# Minibinder design against phospholipase A2

Target, phospholipase A2 from Marmotini: MRLVLLCGLLVAAGLTPAQGGLLNLNKMVRQVTKKIPLLNYWPYGCHCGLGGRGQPKDATDWCCQKHDCCYKHLRTYQCRPKRDHYNYTFSQGDVQCPHRGSWCEQQLCACDKEVAFCLKRNLDSHNKLLRFYRRSRCQDPTPSC

Starting binder: NKELEEKIKEIKYTLKVLKRHYAEAIENGADEETVDTYAVWTKMMKGDLAEVKRELERALRAQ

Modelled complex:
Amino acid sequence: MRLVLLCGLLVAAGLTPAQGGLLNLNKMVRQVTKKIPLLNYWPYGCHCGLGGRGQPKDATDWCCQKHDCCYKHLRTYQCRPKRDHYNYTFSQGDVQCPHRGSWCEQQLCACDKEVAFCLKRNLDSHNKLLRFYRRSRCQDPTPSC
Amino acid sequence: NKELEEKIKEIKYTLKVLKRHYAEAIENGADEETVDTYAVWTKMMKGDLAEVKRELERALRAQ
């Protein structure tokens, strides 16, 4: 009962310690783009969301493909992109990643900063028709990282 | 106002899409990290829905 209750509380809250990195990403993208990320970028195209494949559909989708590659690179160094937590500062429209902390935390913040600003730079071409794009339509070869 | 009402409808639709994708992930044997991610995103969207509903209520009272 005790162990099951603890696990149930973490899962029911949807904010487990292992999910700290996703909370950072979601908050940062909202701050930088001023959009609700899960209304604008999940799902989107072929690469924005979980598990990407195929040719990115547009500039916004390319931002996500590059971010997926950034996380993949960090995993080769045993970082945990969805679990590692970092602190950052958002002020005057800019993100300041930490200069201290583990290498993984610093690099994870850098990955997330890059996608957040990439998405912002491409807001003018954001296409609502790509929001619920079916993965089955992503048949072209997947670009390498 | 009309913009806020449309946003609420969009959030509700997105929650239905997330529920479907979550079920598909379970059926396809997705790992624990993927399942947890859907749970986190669903919780975040429910929070967003509550916030937008409160914003709409405030806007209607100000009229």

All structures and outcomes described here are model predictions, not experimental results.

Round 1. Bearing the I11A, L18I and M44F edits, the binder was predicted to bind far less strongly than the starting design, which remained the current lead. Binder I11 had rested on target L39, and M44 among target L22, L23, N26 and L38; L18 had no steady partner. The variant could not be placed confidently. Lost packing at 11 or a rigid ring crowding 44 may have been responsible.

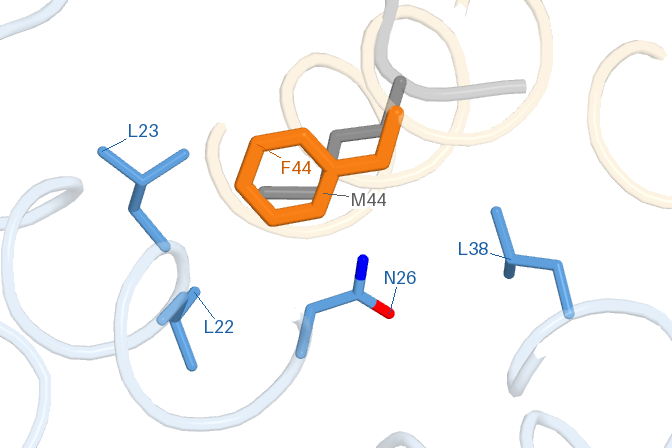
M44F beside target L22, L23, N26 and L38, with the old side chain gray, the new one orange and target residues blue. Only one of the repeated predictions is pictured each time, with dashes for its possible hydrogen bonds; the text follows the consensus of the predictions, so the two can differ.

Round 2. The W41M mutant looked like a step backward in the model. Binder W41 had lain against target L38, W42, G49 and L50, whereas methionine reached only W42 and L50. A thin, flexible chain probably could not cover this hydrophobic patch as the broad indole did.

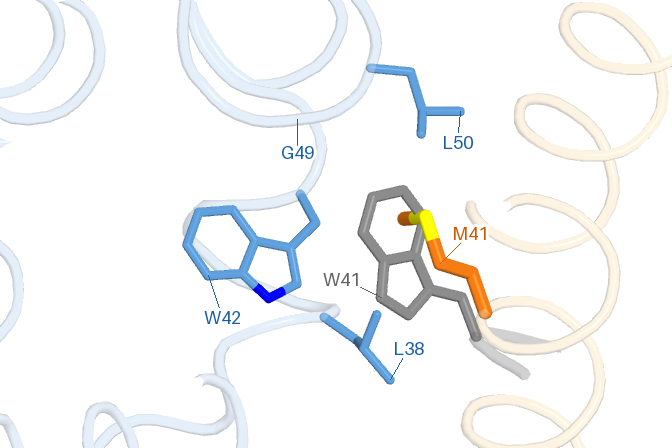
W41M with target L38, W42, G49 and L50.

Round 3. With E33L, predicted target engagement fell below that of the current lead. Leucine kept the glutamate's packing against target K82 and added target A18. The extra contact did not pay, perhaps because a negative charge suited the neighborhood of that lysine better.

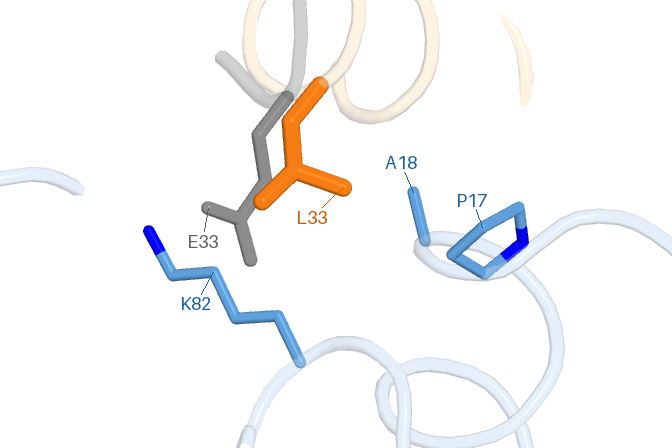
E33L with target P17, A18 and K82.

Round 4. Carrying V40L, the binder was predicted to bind with about the same strength, and the edit was not kept. The longer side chain traded contact with target Q19 for target L22, apparently an even exchange.

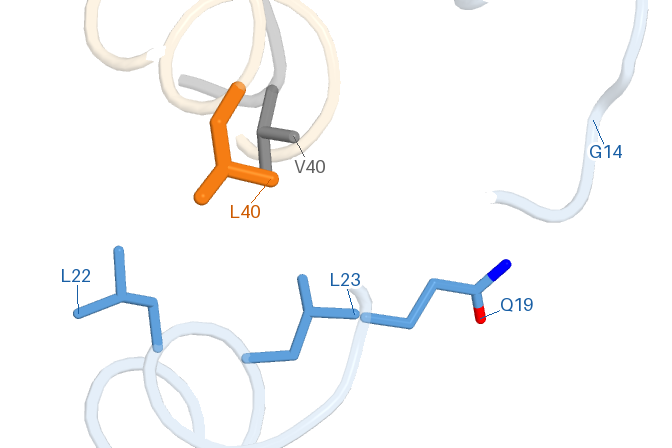
V40L with target G14, Q19, L22 and L23.

Round 5. Honestly, the Y13F mutant looked like a wash in the prediction. Binder Y13 had only grazed target F132, and phenylalanine found no steady partner, so the hydroxyl seemed to matter little. Tyrosine stayed.

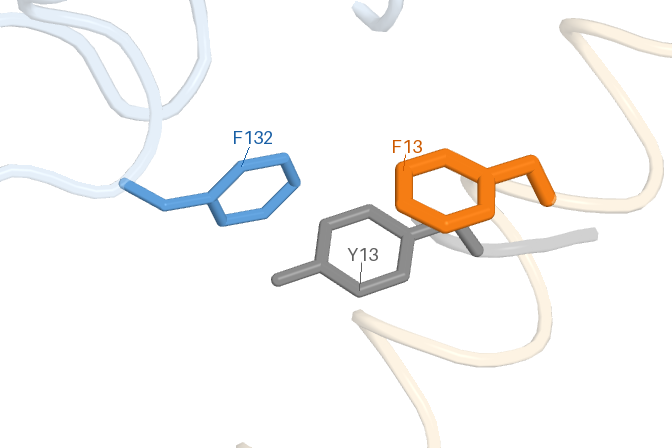
Y13F beside target F132.

Round 6. The computed effect of Y38H was weaker engagement than the current lead's. Both rings sat against target L50, and binder H21 gained a contact with target P43. The contacts did not explain the loss, though a smaller, more polar ring may have covered the leucine less well.

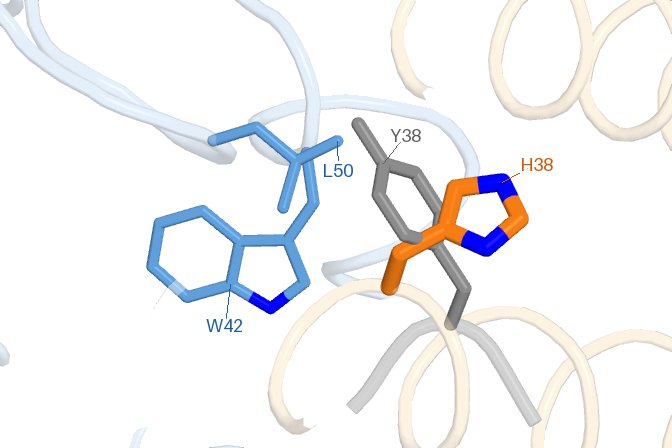
Y38H with target W42 and L50.

Round 7. Bearing L18E, W41R and D48N, the binder was expected to bind far less strongly, and it had no reliable pose. The edits put a charge where binder W41 had covered hydrophobic target surface, neutralized the salt-bridge partner of target R30, and charged position 18, which had no steady target contact. Round 2 made the tryptophan a suspect, but the effects could not be separated.

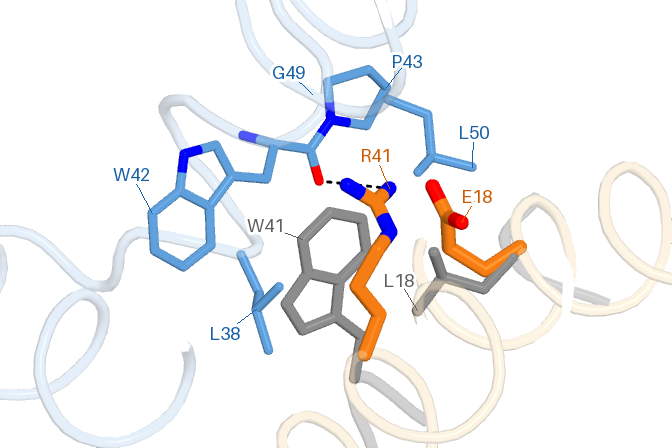
W41R and L18E with target L38, W42, P43, G49 and L50.

Round 8. The E33D, K43G and D48M mutant looked like a setback in the model. The pose shifted: binder D33 formed a salt bridge with target K82, as did binder E32 with target R2, while G43 only brushed the target. Binder M48 leaned on target I36 but gave up the bridge to target R30. That loss, or a helix loosened by glycine, may have outweighed the gains.

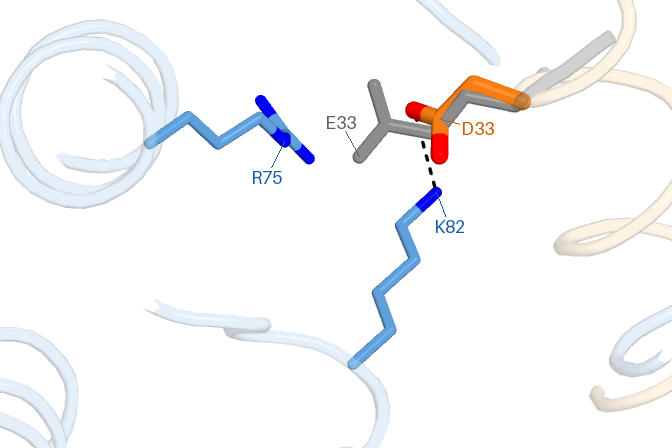
E33D with target R75 and K82, the old binder laid onto the new pose.

Round 9. Together, K7L, L18M and M45F reduced predicted engagement relative to the current lead. Binder M45 had packed against target L38 and L39, K7 had skimmed target I36 and L39, and L18 had no regular contact. With no dependable pose for the variant, crowding by the phenylalanine remained only a guess.

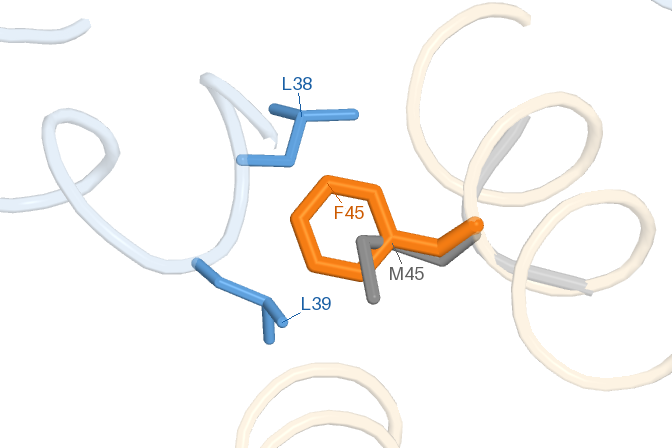
M45F with target L38 and L39, the variant laid onto the earlier design's pose.

Round 10. Bearing the M44L edit, the binder was predicted to bind more strongly and became the current lead. Leucine kept the methionine's contacts with target L23, N26 and L38 but let go of L22. The gain therefore seemed to come from fit: a compact, branched side chain may have settled between the target's leucines with less flexibility to lose.

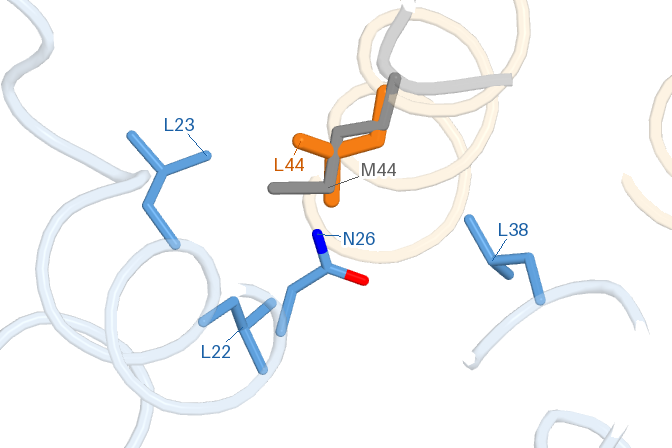
M44L with target L22, L23, N26 and L38.

Round 11. The V17M, D36N and M45S mutant looked like an improvement in the model, and all three edits were carried forward. Binder N36 hydrogen-bonded to the backbone of target A18, which the aspartate had scarcely reached. Binder M17 lost the valine's hold on target F132, and S45 only grazed target L38. Elsewhere, binder T14 met target L38, D48 met target I36 and E51 formed a salt bridge with target R30, while I11 left target L39. The new hydrogen bond or the room freed at 45 could have helped, but neither was tested alone.

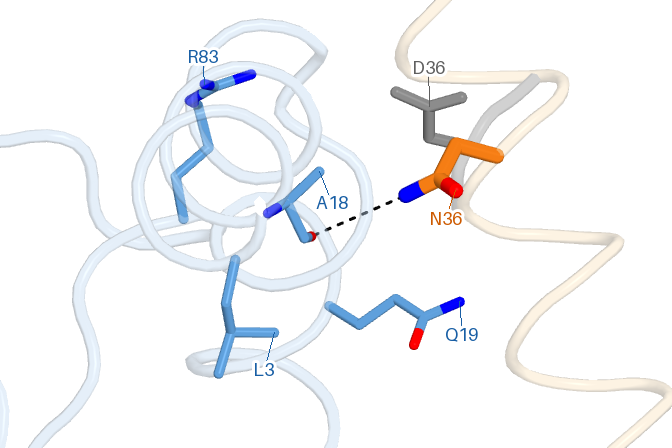
D36N with target L3, A18, Q19 and R83.

Round 12. With E10N, I11E and E51S, computed engagement dropped far below the current lead's. Binder N10 still touched target L39 but lost the salt bridge to target R131. S51 lost the bridge to target R30, which binder E11 took up while staying against target I36. The pose moved, pulling binder V40, L44 and D48 off target L22, L38 and I36, respectively. New packing along the first helix apparently could not compensate.

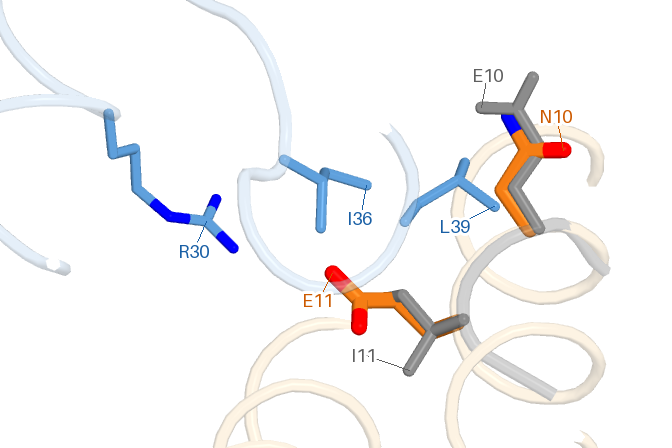
E10N and I11E with target R30, I36 and L39, the old binder laid onto the new pose.

Round 13. Carrying T34M, the binder was predicted to bind much less strongly. Threonine and methionine alike only brushed target L50, so the local contacts offered no explanation. Farther away, binder E10 lost its salt bridge to target R131 and D48 left target I36, although binder I11, T14 and M17 gained contacts. The longer side chain may have disturbed how the helices sat.

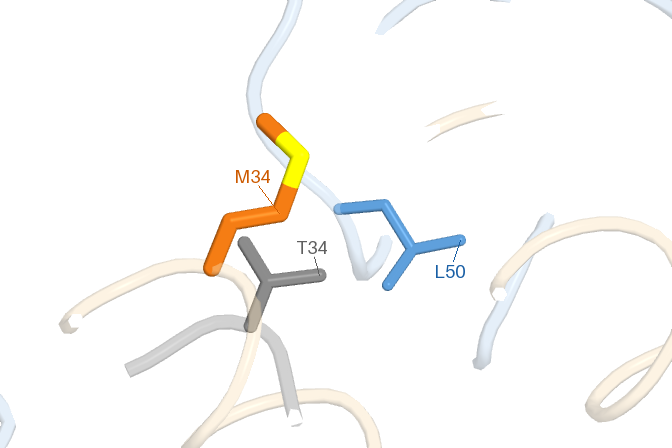
T34M beside target L50.

Round 14. The E33D, L44F and E51H mutant looked like a large step backward in the prediction. Binder D33 swapped packing on target K82 for a salt bridge with target R83, and H51 lost the bridge to target R30. Binder F44 added target L22 to the leucine's partners. As in round 1, phenylalanine at 44 accompanied a steep decline, which suggested excess bulk without isolating it.

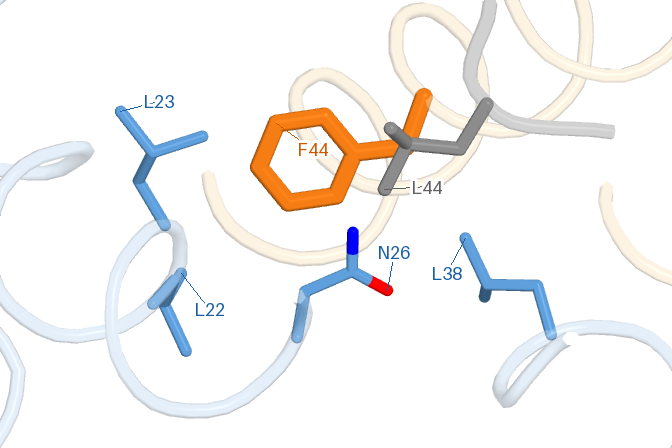
L44F with target L22, L23, N26 and L38.

Round 15. The predicted effect of T14V was improved engagement, making this variant the current lead. Binder T14 had touched target L38, whereas valine packed against target L39 and F132. Replacing a hydroxyl with a methyl kept the size and branching, and probably suited these nonpolar neighbors better.

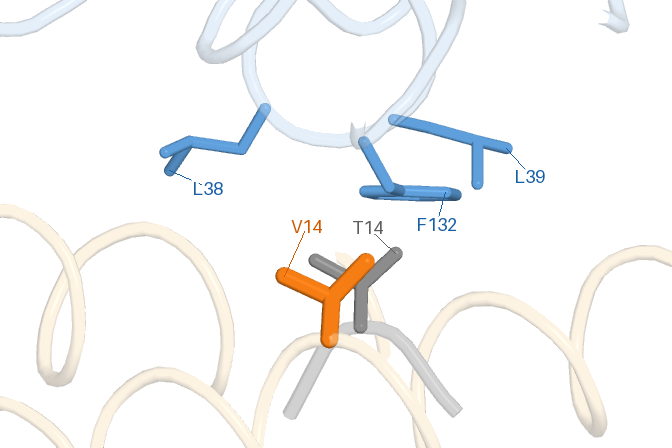
T14V with target L38, L39 and F132.

Round 16. Bearing the V14Y edit, the binder was expected to bind far less strongly. Tyrosine reached target L38, W42 and F132 and hydrogen-bonded to the W42 backbone, but lost target L39. Despite the added contacts, the ring was probably too large for a site that had accommodated threonine and valine.

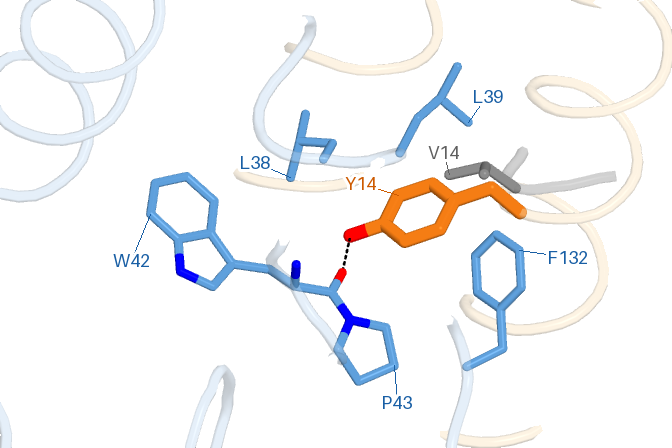
V14Y with target L38, L39, W42, P43 and F132.

Round 17. Honestly, the Y13H, E33K and T37S mutant looked like a major setback in the model, which found no convincing pose. In the current lead, binder Y13 lay on target F132, E33 on target K82, and T37 on target L22 and L50. Repulsion between the lysines and thinner packing at 13 and 37 were all plausible causes.

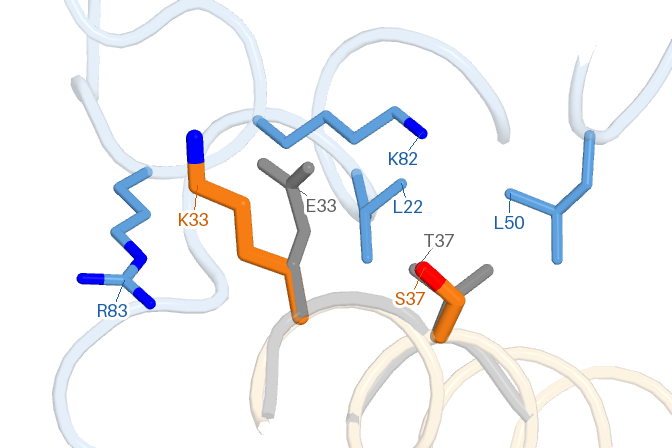
T37S and E33K with target L22, L50, K82 and R83, the variant laid onto the earlier design's pose.

Round 18. With E55Q, predicted engagement was comparable to the current lead's, and the edit was dropped. Neither side chain had a steady target contact, so the charge there seemed unimportant. Binder V14 picked up target L38 without evident benefit.

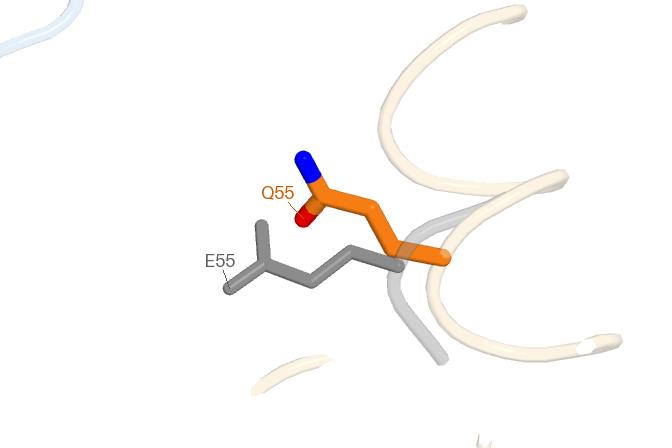
E55Q, with no target residue close enough to be drawn.

Round 19. Carrying K43V, the binder was predicted to bind with essentially unchanged strength, so lysine stayed. Valine touched target L10 where lysine had no steady partner, and binder V14 again met target L38. These additions apparently counted for little.

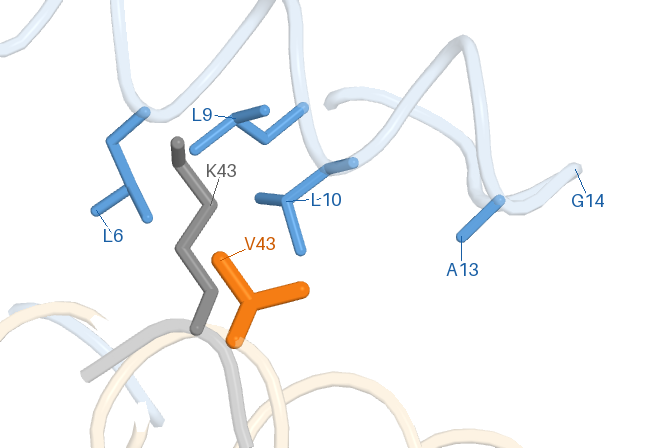
K43V with target L6, L9, L10, A13 and G14.

The best design was the one from round 15, carrying T14V, V17M, D36N, M44L and M45S. It had a confidently modelled interface and was predicted to bind far better than the start.

Final binder: NKELEEKIKEIKYVLKMLKRHYAEAIENGADEETVNTYAVWTKLSKGDLAEVKRELERALRAQ

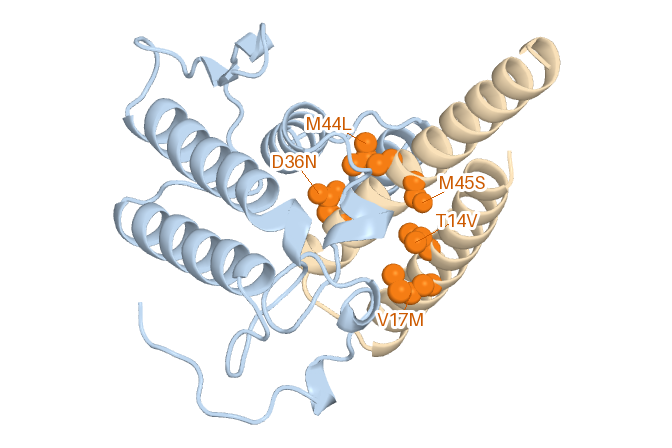
The final complex, with the target pale blue, the binder pale orange and side chains that differ from the start as orange spheres.

The predictions favored well-fitted hydrophobic side chains flanked by acidic ones. On the binder's second helix, they favored tryptophan at 41 against target L38, W42, G49 and L50, tyrosine at 38 on target L50, and leucine at 44 by target L23 and N26. Binder T37 and V40 completed the packing around target L22, with leucine tolerated at 40. On the first helix, they favored a small nonpolar residue at 14, against target L39 and F132. Binder Y13 and M17 also lay on F132 in the final model.

Around this core, the favored design kept binder E10 and D48 in salt bridges with target R131 and R30, and E33 beside target K82, although only position 33 was edited alone. Binder M17, N36 and S45 were supported only as a group, and neither the N36 hydrogen bond nor the E51 salt bridge appeared among the final contacts.

The predictions argued against methionine at 34 or 41, histidine at 38, leucine at 33, a bulky ring at 14 and, less certainly, phenylalanine at 44. Edits at 43 and 55 offered no gain. Extra contacts often accompanied weaker predicted binding, so the models appeared to favor side chains sized to their sites over those that simply reached more of the target.